The target is EPO00_11490, a UPF0235 family protein from Chloroflexota. The site addressed here spans strands, loops and helical segments, and the binder is a 123-residue nanobody.

Target sequence: MSRPDDRARIPVRVTPRAGRDGIDGVVDGHLRVRVAVAPIDGAANAAVERLIGEALGIPPSSVATIRGARSRSKVIVIIGISPATITARWPGLVV

Starting nanobody: EVQLVESGGGVVQPGGSLRLSCAASGFTSDDILMYWYRQAAGIERELIASILNPDKINYVDSVKGRFTISRDNSENTMYLQMNSLRAEDTGLYYCAATDVLGGLKDGKGKDYWGQGTLVTVSS

The two are predicted to dock like this:
Amino acid sequence: MSRPDDRARIPVRVTPRAGRDGIDGVVDGHLRVRVAVAPIDGAANAAVERLIGEALGIPPSSVATIRGARSRSKVIVIIGISPATITARWPGLVV
Amino acid sequence: EVQLVESGGGVVQPGGSLRLSCAASGFTSDDILMYWYRQAAGIERELIASILNPDKINYVDSVKGRFTISRDNSENTMYLQMNSLRAEDTGLYYCAATDVLGGLKDGKGKDYWGQGTLVTVSS
């Protein structure tokens, strides 16, 4: 009935081939993420998942790209973190 | 109509094993995230295991090494193999799923829950 308090889904917009990896905050409800990696199968997704995991203090296995695997606009699922914690960390993010 | 039906619960002694099944039907896509939750008396439901895809399986620390989640996509069935059961594992075990393509207007998907199967670990 109510949304689970132990997982979240967030929209992410990715800038590939940036100078270095980083999270730039929230624009228009989306988390903006820069990745430096070359475009190889899955490398950009793995970098995004790792950066989000590091920012939240959770293992990368708890973070997965579920939509937009080949797109700059992605949906990311995060396990073991409440939506409230996500919105506290990144105000304005659609969760 | 989407349904999740759990089975395999029962009474078992400490140190014993059970295998839970969750049969999923009525989904229109294969993009389904699946989870096991449990609820002990007087406590909120607790996520204990998840399978987001074959490479993204997660467990809470209290079950890690004792429980194994797996999924047979050809039968749309998820399993939880529970070994080395302890009294604190007693509770109602729920299957849950997110249909990633459901509820697409805000990208959130749609969540579904089973009715639960009871596991009792007692000597």

All structures and binding outcomes here are computed rather than measured. Numbering runs sequentially along each chain, with no antibody scheme. Each trial makes substitutions in the incumbent, the best nanobody so far, and is judged against it.

Trial 1. What's the likely effect of D111->L?

Result: Likely a large loss in binding. Binder D111, in CDR3, forms a salt bridge with target R7. Leucine is similar in size but has no charge to offer the arginine. Losing that pairing is a plausible cause, although the variant cannot be placed reliably on the target. The starting design stays.

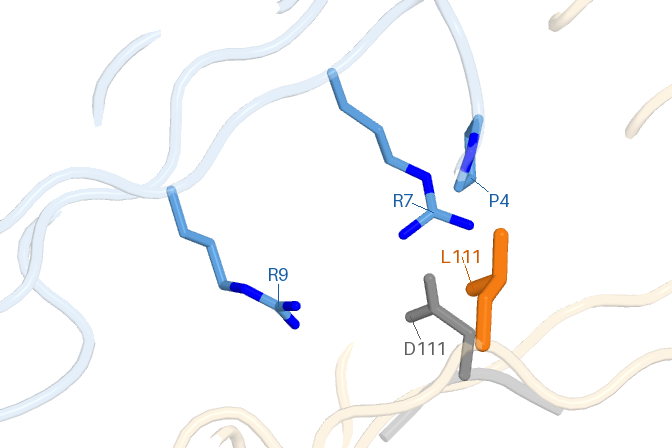
D111->L laid onto the earlier pose, with the old side chain gray, the new one orange, and target P4, R7 and R9 blue. In every panel, a dashed line is a polar contact in that particular model; only those that persist from model to model count as bonds in the text.

Trial 2. Hypothetically, would D55->R + N58->T make this binder worse at binding the target or better?

Result: Better, by prediction. In CDR2, N58 hydrogen-bonds to target S61 and S62, whereas T58 rests against target S62 and I79. Position 55 goes from no stable contact to grazing target S61, and binder K108 no longer sits near the like charge of target R3. Threonine's methyl group may suit the nonpolar isoleucine, but neither substitution is tested alone. Both carry forward.

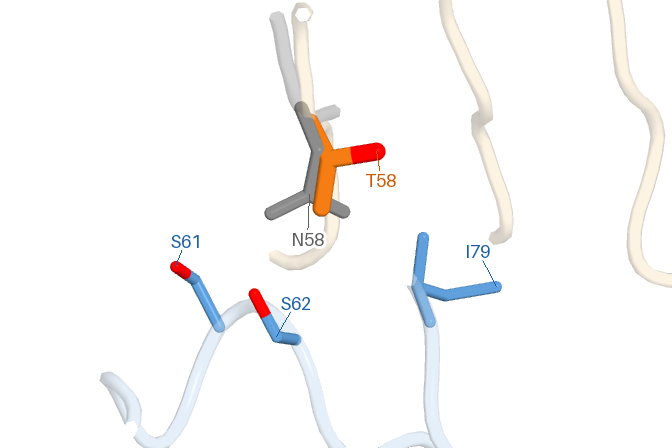
N58->T with target S61, S62 and I79.

Trial 3. Is binding to the target diminished in the T58->N + G107->D variant?

Result: Yes, predicted binding is diminished. Restoring asparagine recovers a hydrogen bond to target S62 but gives up the packing against target I79. In CDR3, position 107 only brushes target V75 as either residue. This fits a preference for nonpolar contact at 58, though the aspartate may carry its own cost. Neither is kept.

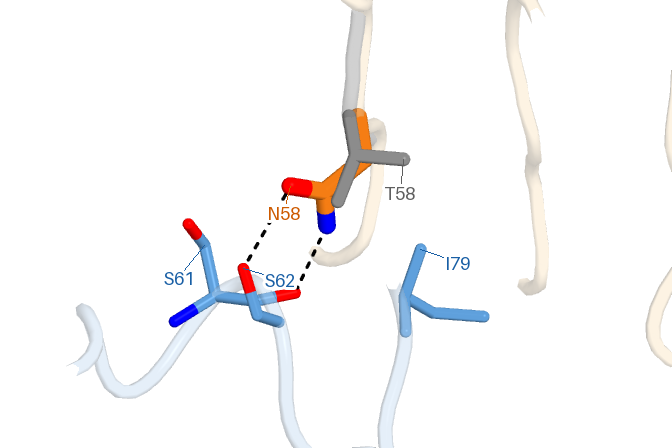
T58->N with target S61, S62 and I79.

Trial 4. I need a binder at least as good as the incumbent. Does the G107->P variant clear that bar?

Result: Yes, it is predicted to roughly match it. Glycine's faint contact with target V75 gives way to an equally faint one with target R9. Proline restricts the backbone, yet CDR3 appears to tolerate it here. With no gain, the incumbent stays.

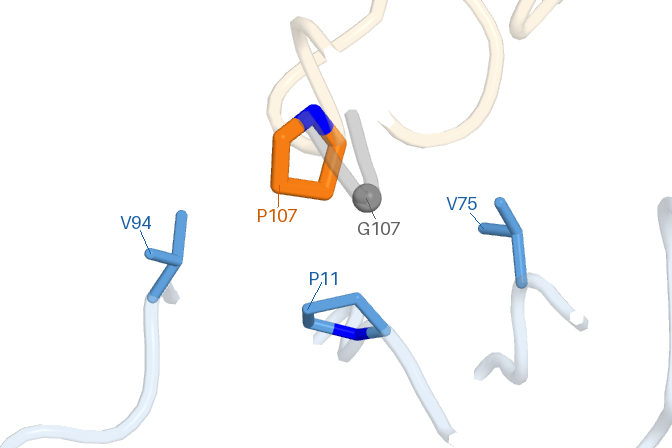
G107->P with target P11, V75 and V94.

Trial 5. Does L104->D reduce the binder's affinity for the target?

Result: No, it leaves predicted affinity about as is. Neither leucine nor aspartate at this CDR3 position holds a lasting contact with the target, which may be why such different chemistry matters so little in this pose. Leucine is retained.

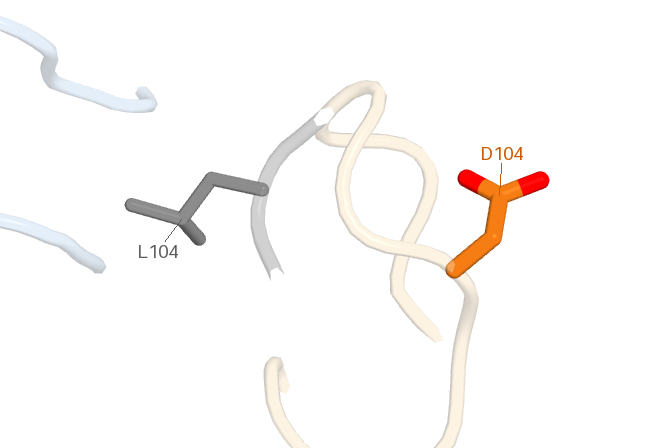
L104->D, with the old binder laid onto the new pose and no target residue near enough to draw.

Trial 6. What's the likely effect of T98->V + G107->D?

Result: Likely a large loss in binding. T98, in CDR3, hydrogen-bonds to target R7 and lies against target R9, while binder G107 only skims target V75. Valine keeps threonine's branched shape but lacks its hydroxyl, making the lost bond a suspect. However, the variant has no dependable pose, and G107->D also appears in the loss in trial 3. Both are discarded.

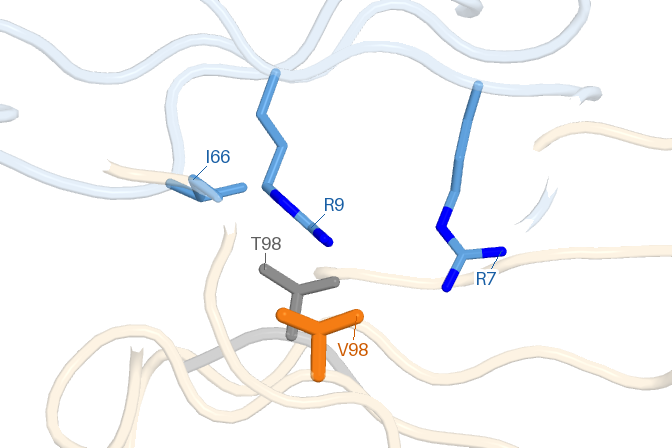
T98->V with target R7, R9 and I66.

Trial 7. Hypothetically, would Y35->E + K56->I make binding worse or better?

Result: Far worse, as modelled. Y35, in CDR1, lies against target R7 and hydrogen-bonds to it. K56, in CDR2, forms a salt bridge with target E49, touches target S61 and bonds to the backbone of target P60 and V63. Isoleucine cannot supply those polar interactions, and glutamate, though opposite in charge to arginine, lacks tyrosine's ring. No trustworthy pose emerges, and the two effects cannot be separated. The incumbent stays.

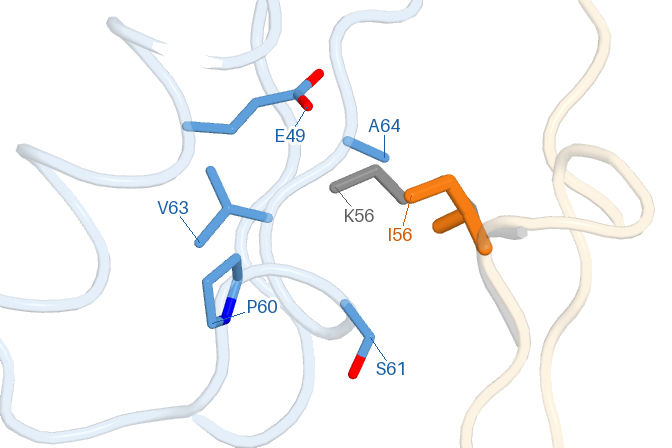
K56->I laid onto the earlier pose, with target E49, P60, S61, V63 and A64.

Trial 8. Is binding diminished in the D111->E variant?

Result: Yes, it is expected to be diminished. In the incumbent, D111 forms salt bridges with target R7 and R9, and glutamate keeps both, so the contacts do not explain the loss. Its extra methylene may make the same pairing more strained or more costly to hold still. Aspartate is retained.

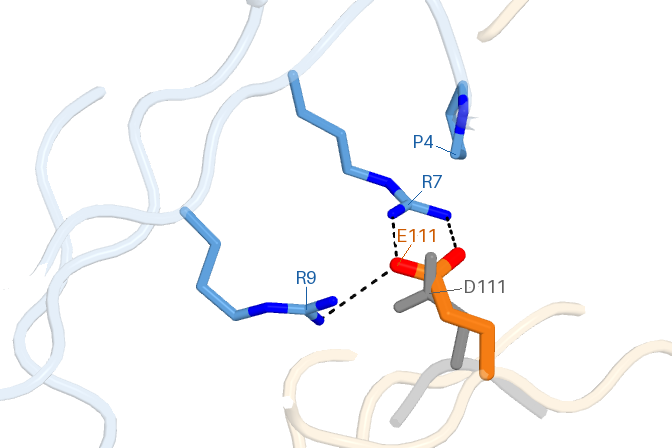
D111->E with target P4, R7 and R9.

Trial 9. Does the L104->I + K105->R variant clear the bar set by the incumbent?

Result: Yes, it about matches it in predicted binding. I104 settles against target R67, where leucine has no steady partner. Its CDR3 neighbor at 105 stays positive and holds no contact as either residue. The added packing brings no evident benefit, and neither substitution is kept.

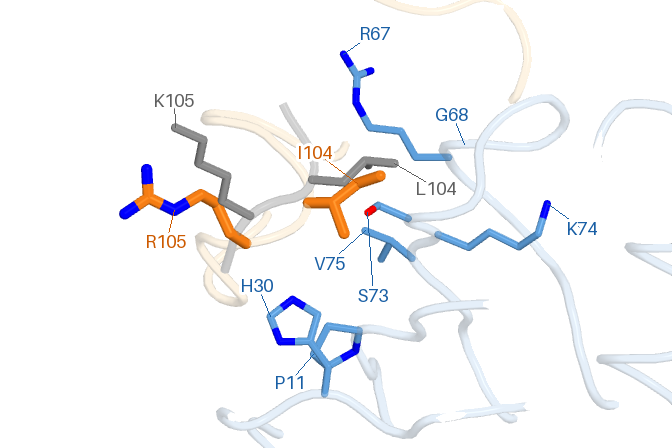
L104->I + K105->R with target residues including R67, G68, K74 and V75.

Trial 10. Does K110->D reduce the binder's affinity for the target?

Result: No, it raises the predicted affinity. This CDR3 position only grazes target R9, before and after, so direct contacts do not account for the gain. Charge acts over a distance, however, and turning a positive side chain negative near the target's arginines plausibly replaces repulsion with attraction. K110->D carries forward.

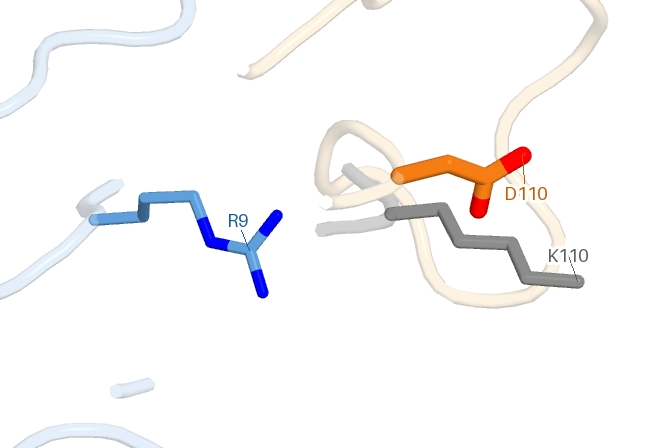
K110->D with target R9.

Trial 11. What's the likely effect of Y35->P + G109->I?

Result: Likely a loss in binding. Proline gives up tyrosine's hydrogen bond and nearly all its contact with target R7. In CDR3, I109 leans on target R9, which glycine hardly reaches. Binder L33 moves from target I66 and V77 to target R7 and I79, and binder T58 leaves target S62. The missing tyrosine may be the main cost, but this pair cannot establish that. Both are dropped.

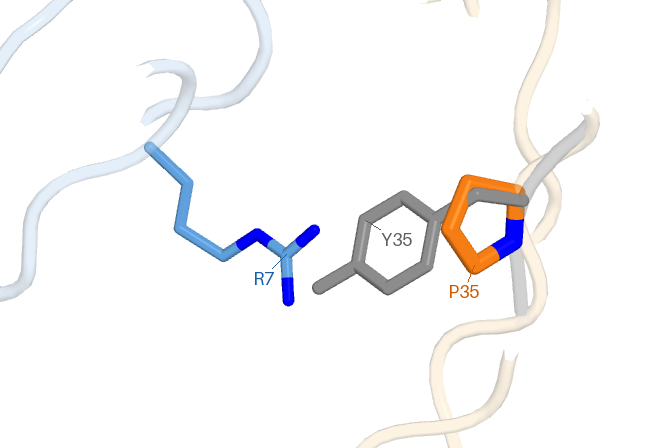
Y35->P with target R7, the old binder laid onto the new pose.

Trial 12. Hypothetically, would T58->Y + G103->L make this binder worse or better?

Result: Better, in computed binding. Position 58 trades target S62 for G80 while keeping target I79. In CDR3, position 103 goes from no stable contact to resting on target I66, with a backbone hydrogen bond to target R9. The pose also shifts: binder K56 reaches target A64, the backbone of binder I57 bonds to target S61, and binder L104 meets target I66. Meanwhile, binder L33 leaves target I66 and V77, and binder V100 leaves target R67. Both larger side chains may cover the target's isoleucines better, though their shares are unknown. Both carry forward.

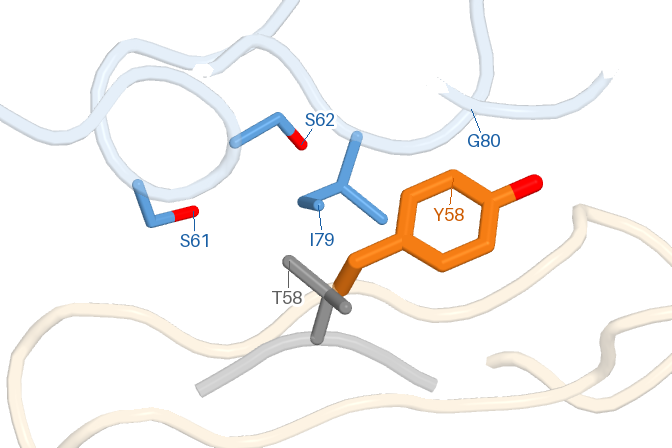
T58->Y with target S61, S62, I79 and G80.

Trial 13. Is binding diminished in the I32->Y + L104->I variant?

Result: No, predicted binding is essentially unchanged. Position 32, in CDR1, has no steady contact either way. I104 keeps leucine's backbone bond to target R9 and its packing against target I66 and R67, losing only target V75. Either nonpolar isomer seems adequate here. The incumbent stays.

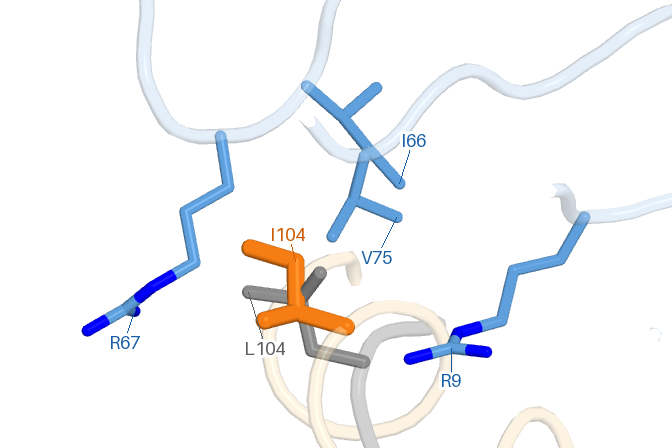
L104->I with target R9, I66, R67 and V75.

Trial 14. I need a binder at least as good as the incumbent. Does L104->I + K108->Y clear that bar?

Result: Yes, and it is predicted to surpass it. K108, in CDR3, has no lasting contact in the incumbent, whereas Y108 nestles among target R3, P4, R7, A8, R9, P83 and V95 and hydrogen-bonds to the backbone of target R9. The backbone of binder G107 also gains a bond to that arginine, while binder I104 makes the same contacts as in trial 13. Tyrosine removes a positive charge and offers a flat ring for arginine and proline to lie against. It is the likelier contributor, since L104->I appears in two neutral pairs, but it is not tested alone. Both carry forward.

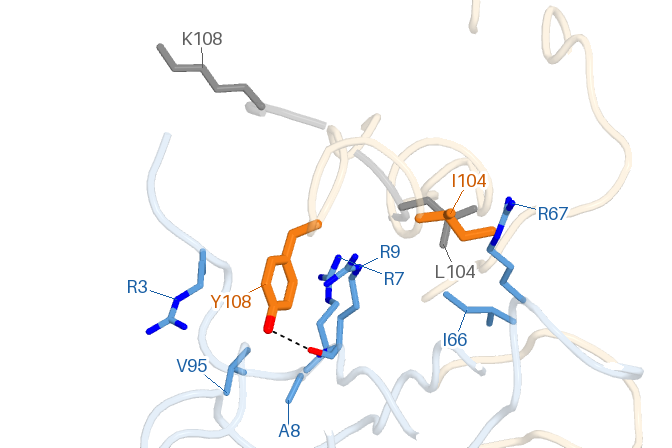
L104->I + K108->Y with target R3, R7, A8, R9, I66, R67 and V95, the old binder laid onto the new pose.

Trial 15. Does V100->L + I104->Y reduce the binder's affinity?

Result: No, modelled affinity stays about the same. CDR3 position 100 touches target I66 as either residue. Y104 exchanges isoleucine's contacts for packing against target M1 and a backbone bond to target R67. The backbones of binder L103 and K105 also bond to that arginine, and binder D106 pairs with target R3. In return, binder L103 loses its bond to target R9, and binder Y108 leaves target P4 and R7. These gains and losses may cancel. Neither substitution is kept.

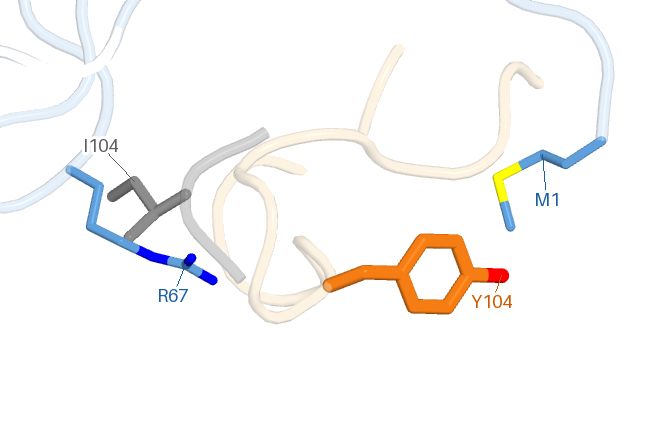
I104->Y with target M1 and R67, the old binder laid onto the new pose.

Trial 16. What's the likely effect of L33->I + Y58->I?

Result: Likely a large loss in binding. CDR1 position 33 swaps a glancing contact with target I79 for one with target V77. I58 keeps target I79 but touches target S62 instead of G80. The backbone bonds from binder I57 to target S61 and from binder G107 to target R9 disappear, and binder Y108 leaves target P4. Nonpolar character alone may not suffice at 58, although L33->I could share the blame. Both are rejected.

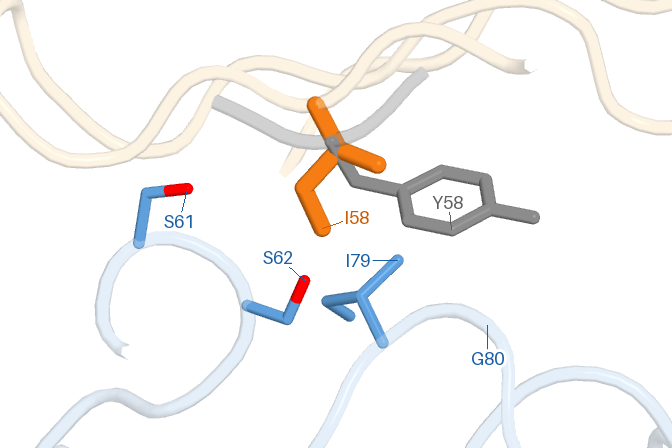
Y58->I with target S61, S62, I79 and G80.

Trial 17. Hypothetically, would Y35->N make binding worse or better?

Result: Worse, by prediction. Asparagine scarcely reaches target R7, losing tyrosine's packing and hydrogen bond. Binder Y37 and T98 also lose their bonds to that arginine, and binder L103 loses its bond to target R9. New packing of binder L33 and L103 against target R7, and binder S50 against target I79, apparently fails to compensate. The tyrosine may hold the arginine in place for its other partners. It is retained.

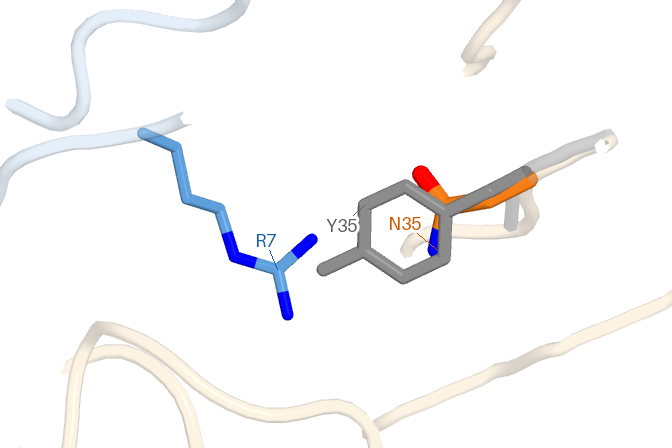
Y35->N with target R7.

The best design overall comes from trial 14 and differs from the start by D55->R + N58->Y + G103->L + L104->I + K108->Y + K110->D. It is predicted to bind far better than the start, with a confidently modelled interface.

Final nanobody: EVQLVESGGGVVQPGGSLRLSCAASGFTSDDILMYWYRQAAGIERELIASILNPRKIYYVDSVKGRFTISRDNSENTMYLQMNSLRAEDTGLYYCAATDVLGLIKDGYGDDYWGQGTLVTVSS

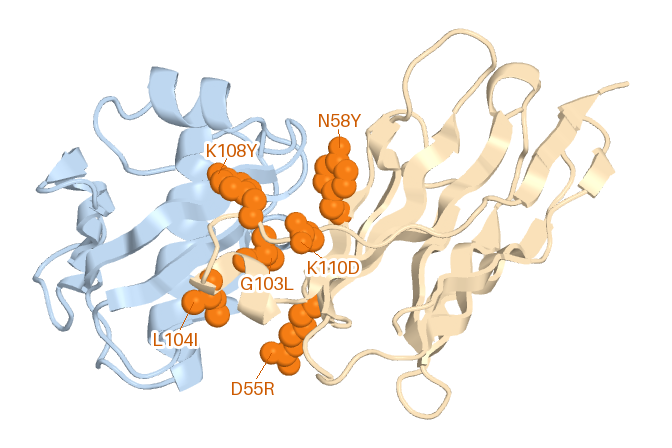
The final complex, with the target pale blue, the binder pale orange and the side chains that differ from the start as orange spheres.

The predictions favor a binder that surrounds target R7, using tyrosine at 35, hydroxyls at 37 and 98, and aspartate at 111. Framework Y37 and L47 cover target D6. In CDR2, the favored design keeps lysine at 56 for target E49 and the nearby backbone, and places tyrosine at 58 over target I79 and G80. In CDR3, nonpolar side chains at 100, 103 and 104 cover target I66 while the loop's backbone bonds to target R9. Near the target's arginines, it has tyrosine at 108 and aspartate at 110 in place of lysines.

The clearest things to avoid, each predicted from a single substitution, are leucine or even glutamate at 111, asparagine at 35 and lysine at 110. Paired substitutions suggest, less firmly, avoiding isoleucine at 56 or 58, valine at 98 and aspartate at 107.